A nanobody against a carrier domain-containing protein

The starting design is a 122-residue nanobody that sits against a largely helical face of its target, a carrier domain-containing protein (possibly just one domain of it). Every structure here is computed, and every verdict on binding is a prediction from the modelled interface, not a measurement.

Target sequence: MTTSTDLSHDRIKAVVVAALADVLDEPLADTGDDIRLFDDLNLDSTSVLGLLMNLEDSLRMEVDPDSLEQDHLATIGSLTEFVAATLRNG

Starting nanobody: EVQLVESGGGLVQPGGSLRLSCAASGFTFSKSSMSWVRQAPGKGLEWVADIIYGGNPTYYVDSVKGRFTISRDNAKKSLYLQMNSLRAEDTAVYYCARGIPVRSDLEGFDHRGQGTLVTVSS

In silico complex, binder last:
Amino acid sequence: MTTSTDLSHDRIKAVVVAALADVLDEPLADTGDDIRLFDDLNLDSTSVLGLLMNLEDSLRMEVDPDSLEQDHLATIGSLTEFVAATLRNG
Amino acid sequence: EVQLVESGGGLVQPGGSLRLSCAASGFTFSKSSMSWVRQAPGKGLEWVADIIYGGNPTYYVDSVKGRFTISRDNAKKSLYLQMNSLRAEDTAVYYCARGIPVRSDLEGFDHRGQGTLVTVSS
Repeated sequence: MTTSTDLSHDRIKAVVVAALADVLDEPLADTGDDIRLFDDLNLDSTSVLGLLMNLEDSLRMEVDPDSLEQDHLATIGSLTEFVAATLRNG
Repeated sequence: EVQLVESGGGLVQPGGSLRLSCAASGFTFSKSSMSWVRQAPGKGLEWVADIIYGGNPTYYVDSVKGRFTISRDNAKKSLYLQMNSLRAEDTAVYYCARGIPVRSDLEGFDHRGQGTLVTVSS
């Protein structure tokens, strides 16, 4: 039995990267898993809600904002894993 | 309201080709990842292909790789599936759907349009 969470990390990451590029209003120069959202990409903390809305819309998922922690928003990799875990639990 | 209308199905011989179209409205098409799914008679839904918004990466189920090509035209709010080298096992109702298959049960693809029937028969 294969679940949607068996989709490769790369497919979920592609959506995360697209959502980040959309809220930053620019293409991303580097999309490695260790790229930090705030320090490397200069994500504005006020854009986090817009980011979540783009992810919810693109993946048709629901994110409880109270479940989102700062460790989830550390890097592209940690956000990708948070999204993957959210989809497995939904 | 979200609407997806599929077209282009028909009866075709094995080895033949069809091009399916999907007209979309009621959402920001250019920011949406899109999928084709299919349902063979008496079977459940099977994901076929998807296309991610932004850079437009595409993905396919193994059974159609090299034969099917998903594409989109954001200006026309349209999604396409070019199907070549068709086989009897491709017979199904084909639906376009908003989203990608991140859940195993495909319940996130609740409904789509009414679908377009592809019958591959000699």

Numbering is sequential along each chain and follows no antibody scheme. The nanobody's CDR1 loop reaches target Asp22, CDR2 lies along the helix bearing target Arg11, Ala14, Val15 and Ala18, and CDR3 meets target Leu59, Arg60 and Leu87. Framework Trp47 also rests on target Arg11. Each variant makes one replacement in the parent, the best nanobody so far, and only a predicted improvement is carried forward.

Binder Tyr53, in CDR2, hydrogen-bonds to the backbone of target Ala18 and Ala19 and rests against Ala18 and Ser58. So if we introduce p.Tyr53Asn, does predicted binding go down?

Result: Yes, it drops. The variant cannot be placed reliably on the target. Asparagine may be too small and polar to stand in for the ring.

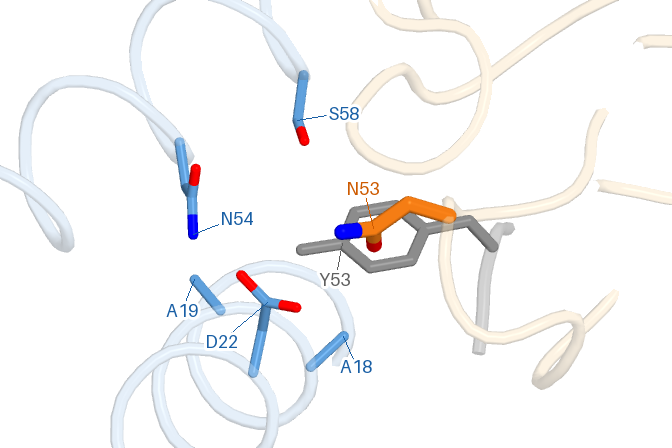
The p.Tyr53Asn site by target Ala18, Ala19 and Ser58, with the old side chain gray, the new one orange and target residues blue. Throughout, dashed lines are the polar contacts of just the one model drawn; the text counts only contacts that most of the models share.

Binder Ile52, in CDR2, sits against target Ala14 and Val15. Does p.Ile52Leu strengthen or weaken the modelled complex?

Result: It weakens it, leaving the pose uncertain. Leucine is equally large but branches differently, so shape probably matters against this helix.

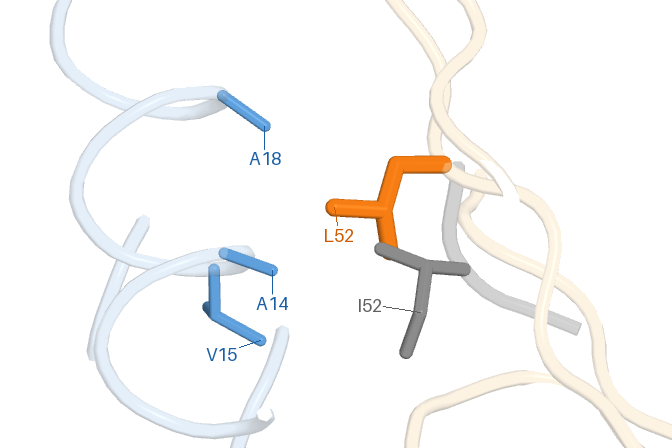
The p.Ile52Leu site with target Ala14, Val15 and Ala18.

Binder Val102, in CDR3, touches target Leu87. How, does p.Val102Asp change predicted binding?

Result: It erodes it. No dependable pose emerges, plausibly because a carboxylate is costly to strip of water beside a leucine.

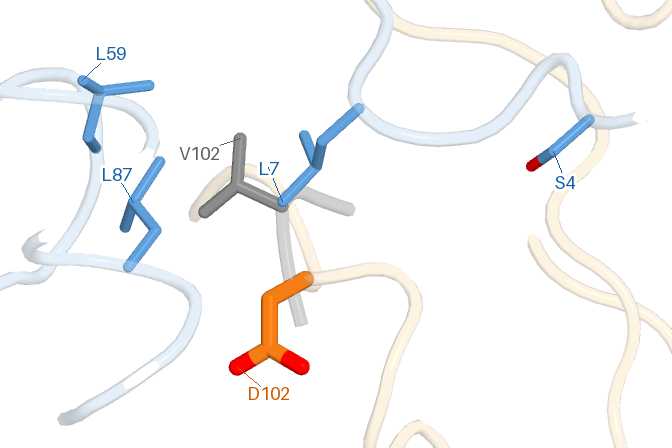
The p.Val102Asp site with target Leu7, Leu59 and Leu87.

Binder Tyr53 lies on target Ala18 and Ser58. Is the p.Tyr53Arg variant predicted to be a poorer binder than the parent?

Result: Yes, a poorer binder, with no trustworthy placement. In this parent, a flexible, charged side chain seems not to make up for the ring's packing.

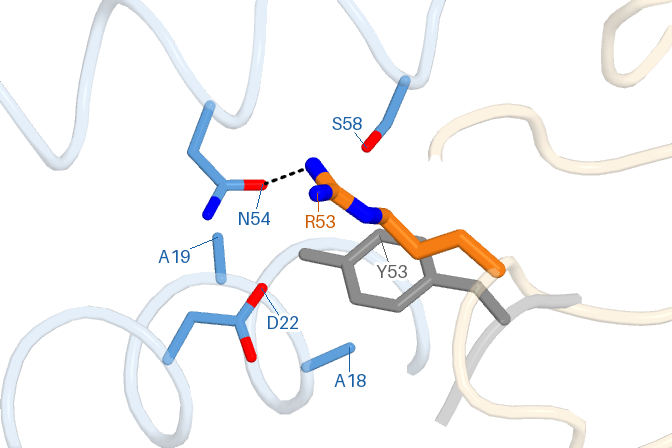
The p.Tyr53Arg site with target Ala18, Asp22 and Ser58.

The same Tyr53 also hydrogen-bonds to the target's backbone. Relative to the parent, is p.Tyr53Ile expected to bind more tightly or more loosely?

Result: Neither; predicted affinity about matches. Ile53 touches target Ala19, binder Ser33 meets target Ser58, and binder Trp47 leaves target Arg11. Nonpolar packing can apparently substitute for the tyrosine's bonds.

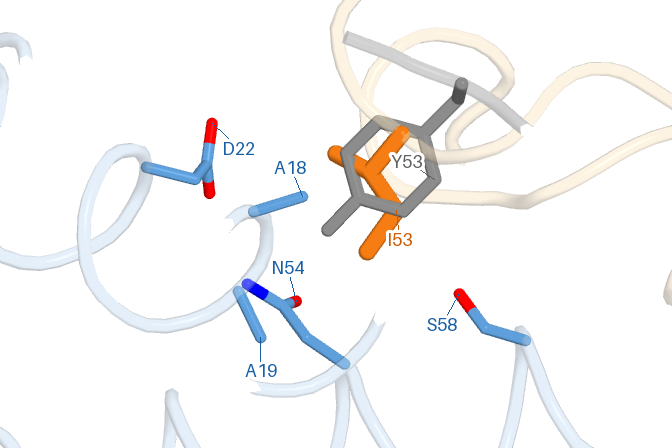
The p.Tyr53Ile site with target Ala18, Ala19 and Ser58.

Binder Tyr59, in CDR2, leans on target Arg11. If we introduce p.Tyr59Trp, does predicted binding go down?

Result: No, it holds about steady. Trp59 covers target Arg11 and Ala14, and binder His111 gains a hydrogen bond to target Arg60. Either aromatic ring seems to serve, and the added contacts bring no clear benefit.

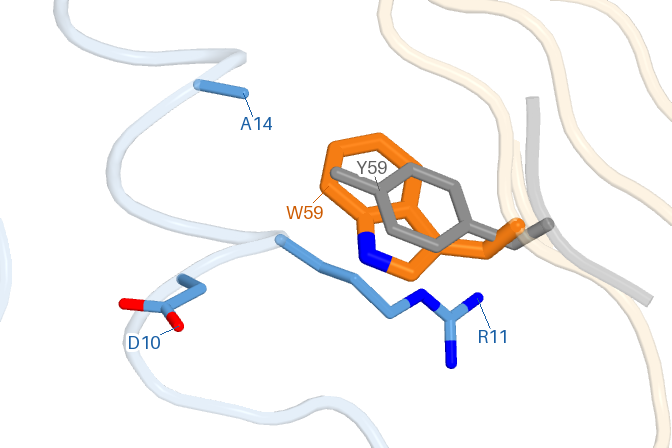
The p.Tyr59Trp site with target Asp10, Arg11 and Ala14.

Binder Asp50, in CDR2, forms a salt bridge with target Arg11. Does p.Asp50Thr strengthen or weaken the modelled complex?

Result: It does neither. Thr50 only grazes target Ala14, and the nanobody shifts. Binder Lys31 swaps its salt bridge from target Asp22 to Asp25, binder Ile52 moves from target Val15 to Val17 and Ala18, and binder Tyr53 stops packing against that alanine. The rearrangement may offset the lost bridge.

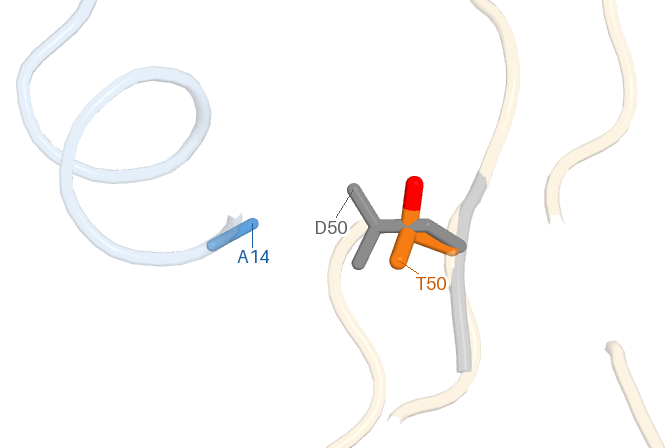
The p.Asp50Thr site with target Ala14, the parent overlaid on the variant's pose.

Binder Lys31, in CDR1, pairs its charge with target Asp22. How does p.Lys31Arg change predicted binding?

Result: It leaves it much as it is. Arg31 gives up the salt bridge for a hydrogen bond to target Asn54, apparently an even trade.

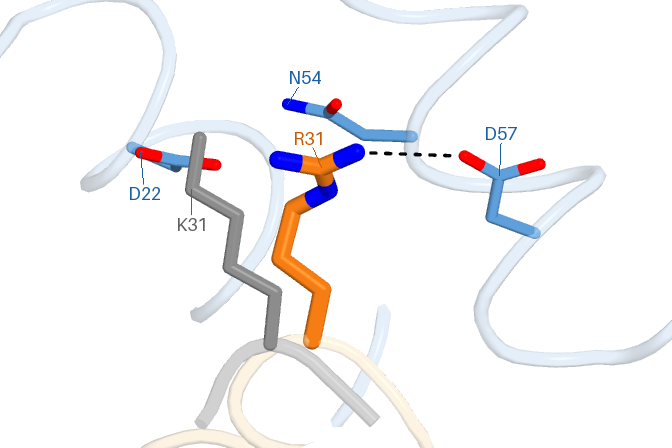
The p.Lys31Arg site with target Asp22, Asn54 and Asp57.

Binder Arg98, in CDR3, hydrogen-bonds through its backbone to target Arg60. Is the p.Arg98Glu variant predicted to be a poorer binder than the parent?

Result: No, a roughly equivalent one. Glu98 hardly reaches target Arg60, which may be why opposite charges bring no gain.

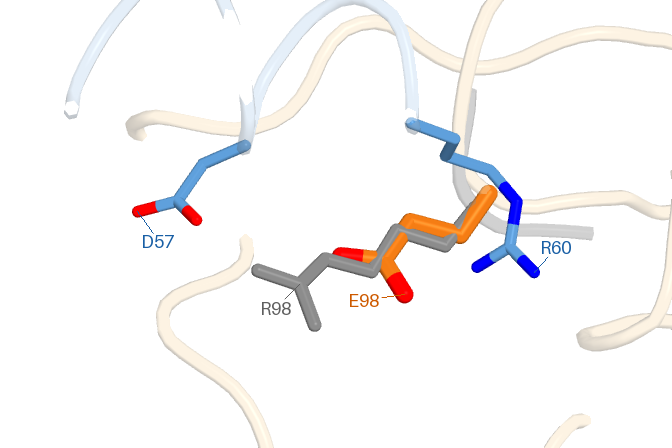
The p.Arg98Glu site with target Asp57 and Arg60.

The parent is still the starting design, its Asp50 bridged to target Arg11. Is p.Asp50Asn expected to bind more tightly or more loosely?

Result: More loosely, and its pose is unresolved. Asparagine has aspartate's shape without its charge, so it presumably loses the bridge without finding the compensation that threonine does.

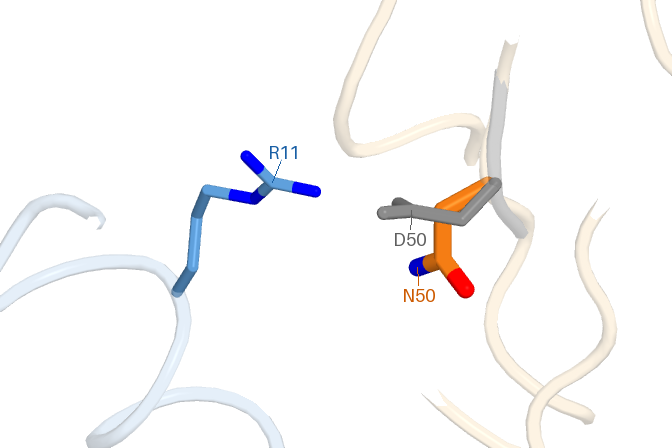
The p.Asp50Asn site with target Arg11, the variant overlaid on the parent's pose.

Binder Ile100, in CDR3, presses against target Leu59. If we introduce p.Ile100Val, does predicted binding go down?

Result: No, it goes up sharply, and this variant becomes the parent. Val100 contacts target Arg11, Val15 and Leu59, and its backbone hydrogen-bonds to that of target Ser58. Binder Tyr59 gains target Leu7 and binder Val102 gains target Arg11, though binder Tyr53 loses its bond to target Ala19. Trimming one carbon probably lets the loop settle closer.

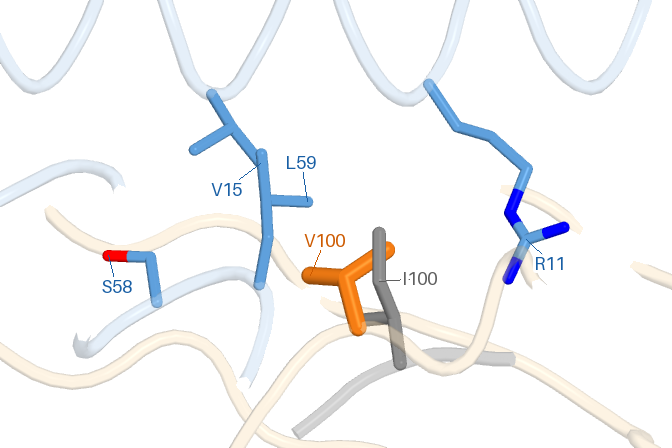
The p.Ile100Val site with target Arg11, Val15, Ser58 and Leu59.

Binder Val102 now nestles among target Arg11, Ile12 and Leu87. Does p.Val102Glu strengthen or weaken the modelled complex?

Result: It weakens it greatly, with no convincing pose. As with aspartate, the nonpolar surroundings seem to reject an acid, despite the nearby arginine.

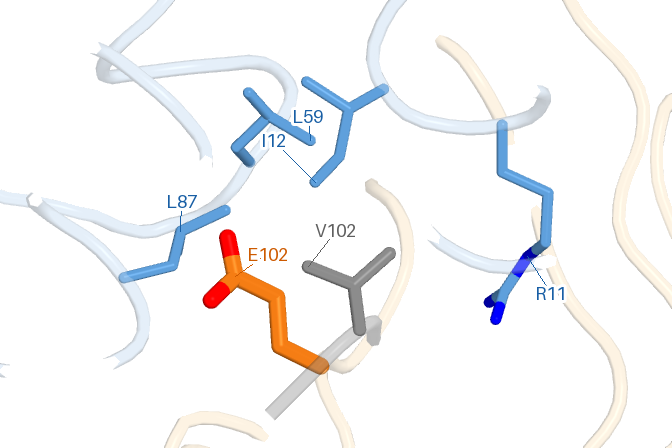
The p.Val102Glu site with target Arg11, Ile12 and Leu87, the variant overlaid on the parent's pose.

Binder Tyr59 now spans target Leu7, Asp10, Arg11 and Ala14. How does p.Tyr59Pro change predicted binding?

Result: It erodes it severely, and the new contacts cannot be read reliably. Proline lacks the broad aromatic face and may also distort the binder's backbone.

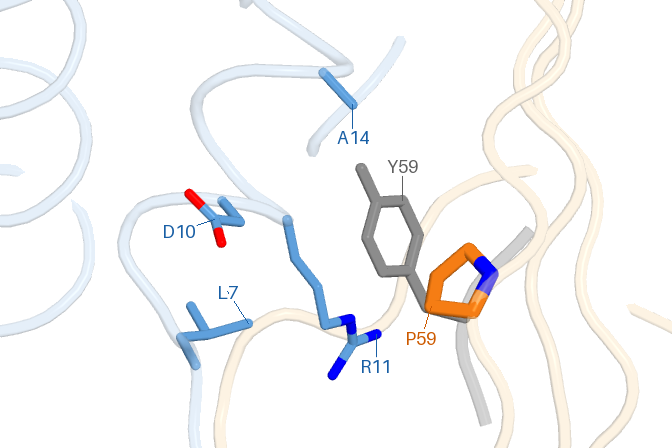
The p.Tyr59Pro site with target Leu7, Asp10, Arg11 and Ala14.

The parent keeps Tyr59 across that same stretch of target helix. Is the p.Tyr59Asn variant predicted to be a poorer binder?

Result: Yes, a far poorer one, again without a settled pose. Asparagine imposes none of proline's backbone constraint, and tryptophan is tolerated in the earlier parent, so the missing aromatic surface is the likeliest cause.

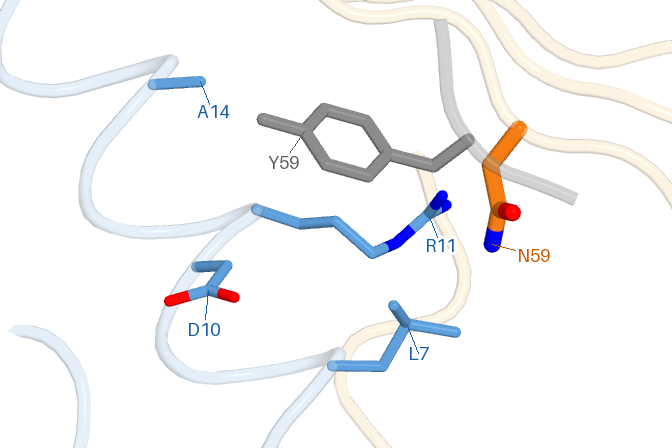
The p.Tyr59Asn site with target Leu7, Asp10, Arg11 and Ala14.

Binder Arg103, in CDR3, touches target Leu87 and Gly90 and hydrogen-bonds to their backbones. Relative to the parent, is p.Arg103Tyr expected to bind more tightly or more loosely?

Result: More tightly, and the replacement joins p.Ile100Val in the parent. Tyr103 lies against target Ser8, Leu87 and Arg88, hydrogen-bonding to the last, while binder Val102 moves from target Leu87 to Ser8. The ring may help by spanning two helices and removing a positive charge near target Arg88.

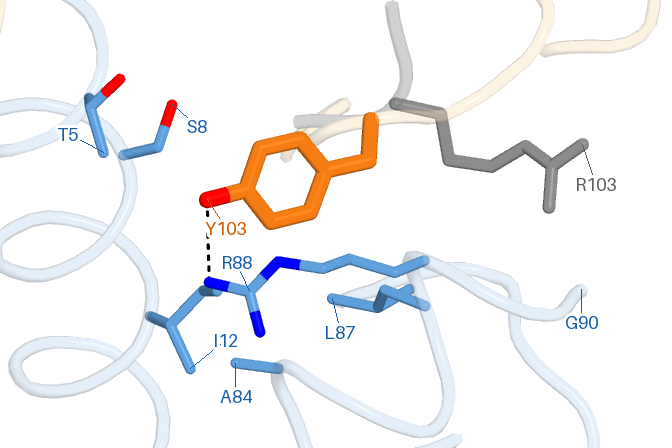
The p.Arg103Tyr site with target Ser8, Leu87, Arg88 and Gly90.

In this parent, binder Tyr53 rests on target Ala18 and Asp22. If we introduce p.Tyr53Arg here, does predicted binding go down?

Result: No, it holds about steady. Arg53 forms a salt bridge with target Asp22 and a hydrogen bond with target Asn54, while binder Lys31 loses its bridge to that aspartate. The same replacement sets back the starting design, perhaps because tyrosine has backbone hydrogen bonds to lose there.

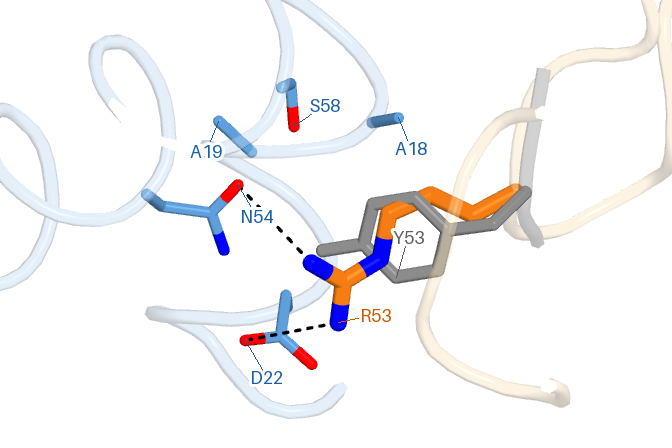
The p.Tyr53Arg site with target Ala18, Asp22 and Asn54.

Binder Tyr53 therefore remains against target Ala18 and Asp22. Does p.Tyr53Lys strengthen or weaken the modelled complex?

Result: It strengthens it, and the replacement is kept. Like arginine, Lys53 takes over the bridge to target Asp22 from binder Lys31 and hydrogen-bonds to target Asn54. It also stays packed against target Ala18, which may explain the slimmer side chain's advantage.

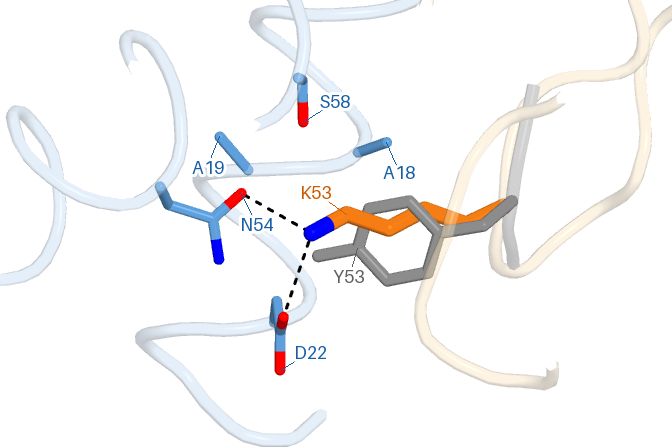
The p.Tyr53Lys site with target Ala18, Asp22 and Asn54.

The best design overall carries p.Tyr53Lys, p.Ile100Val and p.Arg103Tyr. It is predicted to bind far better than the start, and its interface is modelled with confidence.

Final nanobody: EVQLVESGGGLVQPGGSLRLSCAASGFTFSKSSMSWVRQAPGKGLEWVADIIKGGNPTYYVDSVKGRFTISRDNAKKSLYLQMNSLRAEDTAVYYCARGVPVYSDLEGFDHRGQGTLVTVSS

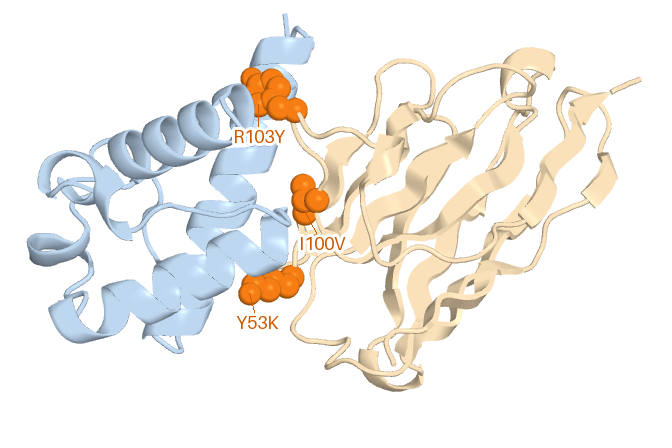
The whole final complex, target pale blue and binder pale orange, with binder Lys53, Val100 and Tyr103 as orange spheres.

For this target, the predictions favor close packing along the helices, supported by matched charges. In CDR3, they favor a compact valine at 100 against target Val15 and Leu59, a small nonpolar side chain at 102 by target Ser8 and Ile12, and tyrosine at 103 across target Ser8, Leu87 and Arg88. In CDR2, they favor isoleucine at 52 on target Ala14 and Val15, and an aromatic ring at 59 along the target helix from Leu7 to Ala14.

The favored charge pairs are binder Asp50 with target Arg11 and, with the CDR3 replacements in place, binder Lys53 with target Asp22. The final model also bridges binder Arg98 to target Asp57, rests binder Trp47 on target Leu7 and Arg11, and gathers binder Phe109, Asp110 and His111 around target Arg60, though no variant isolates those contacts. The predictions argue against acids at binder position 102, leucine at 52, proline at 59, and asparagine at 50, 53 or 59.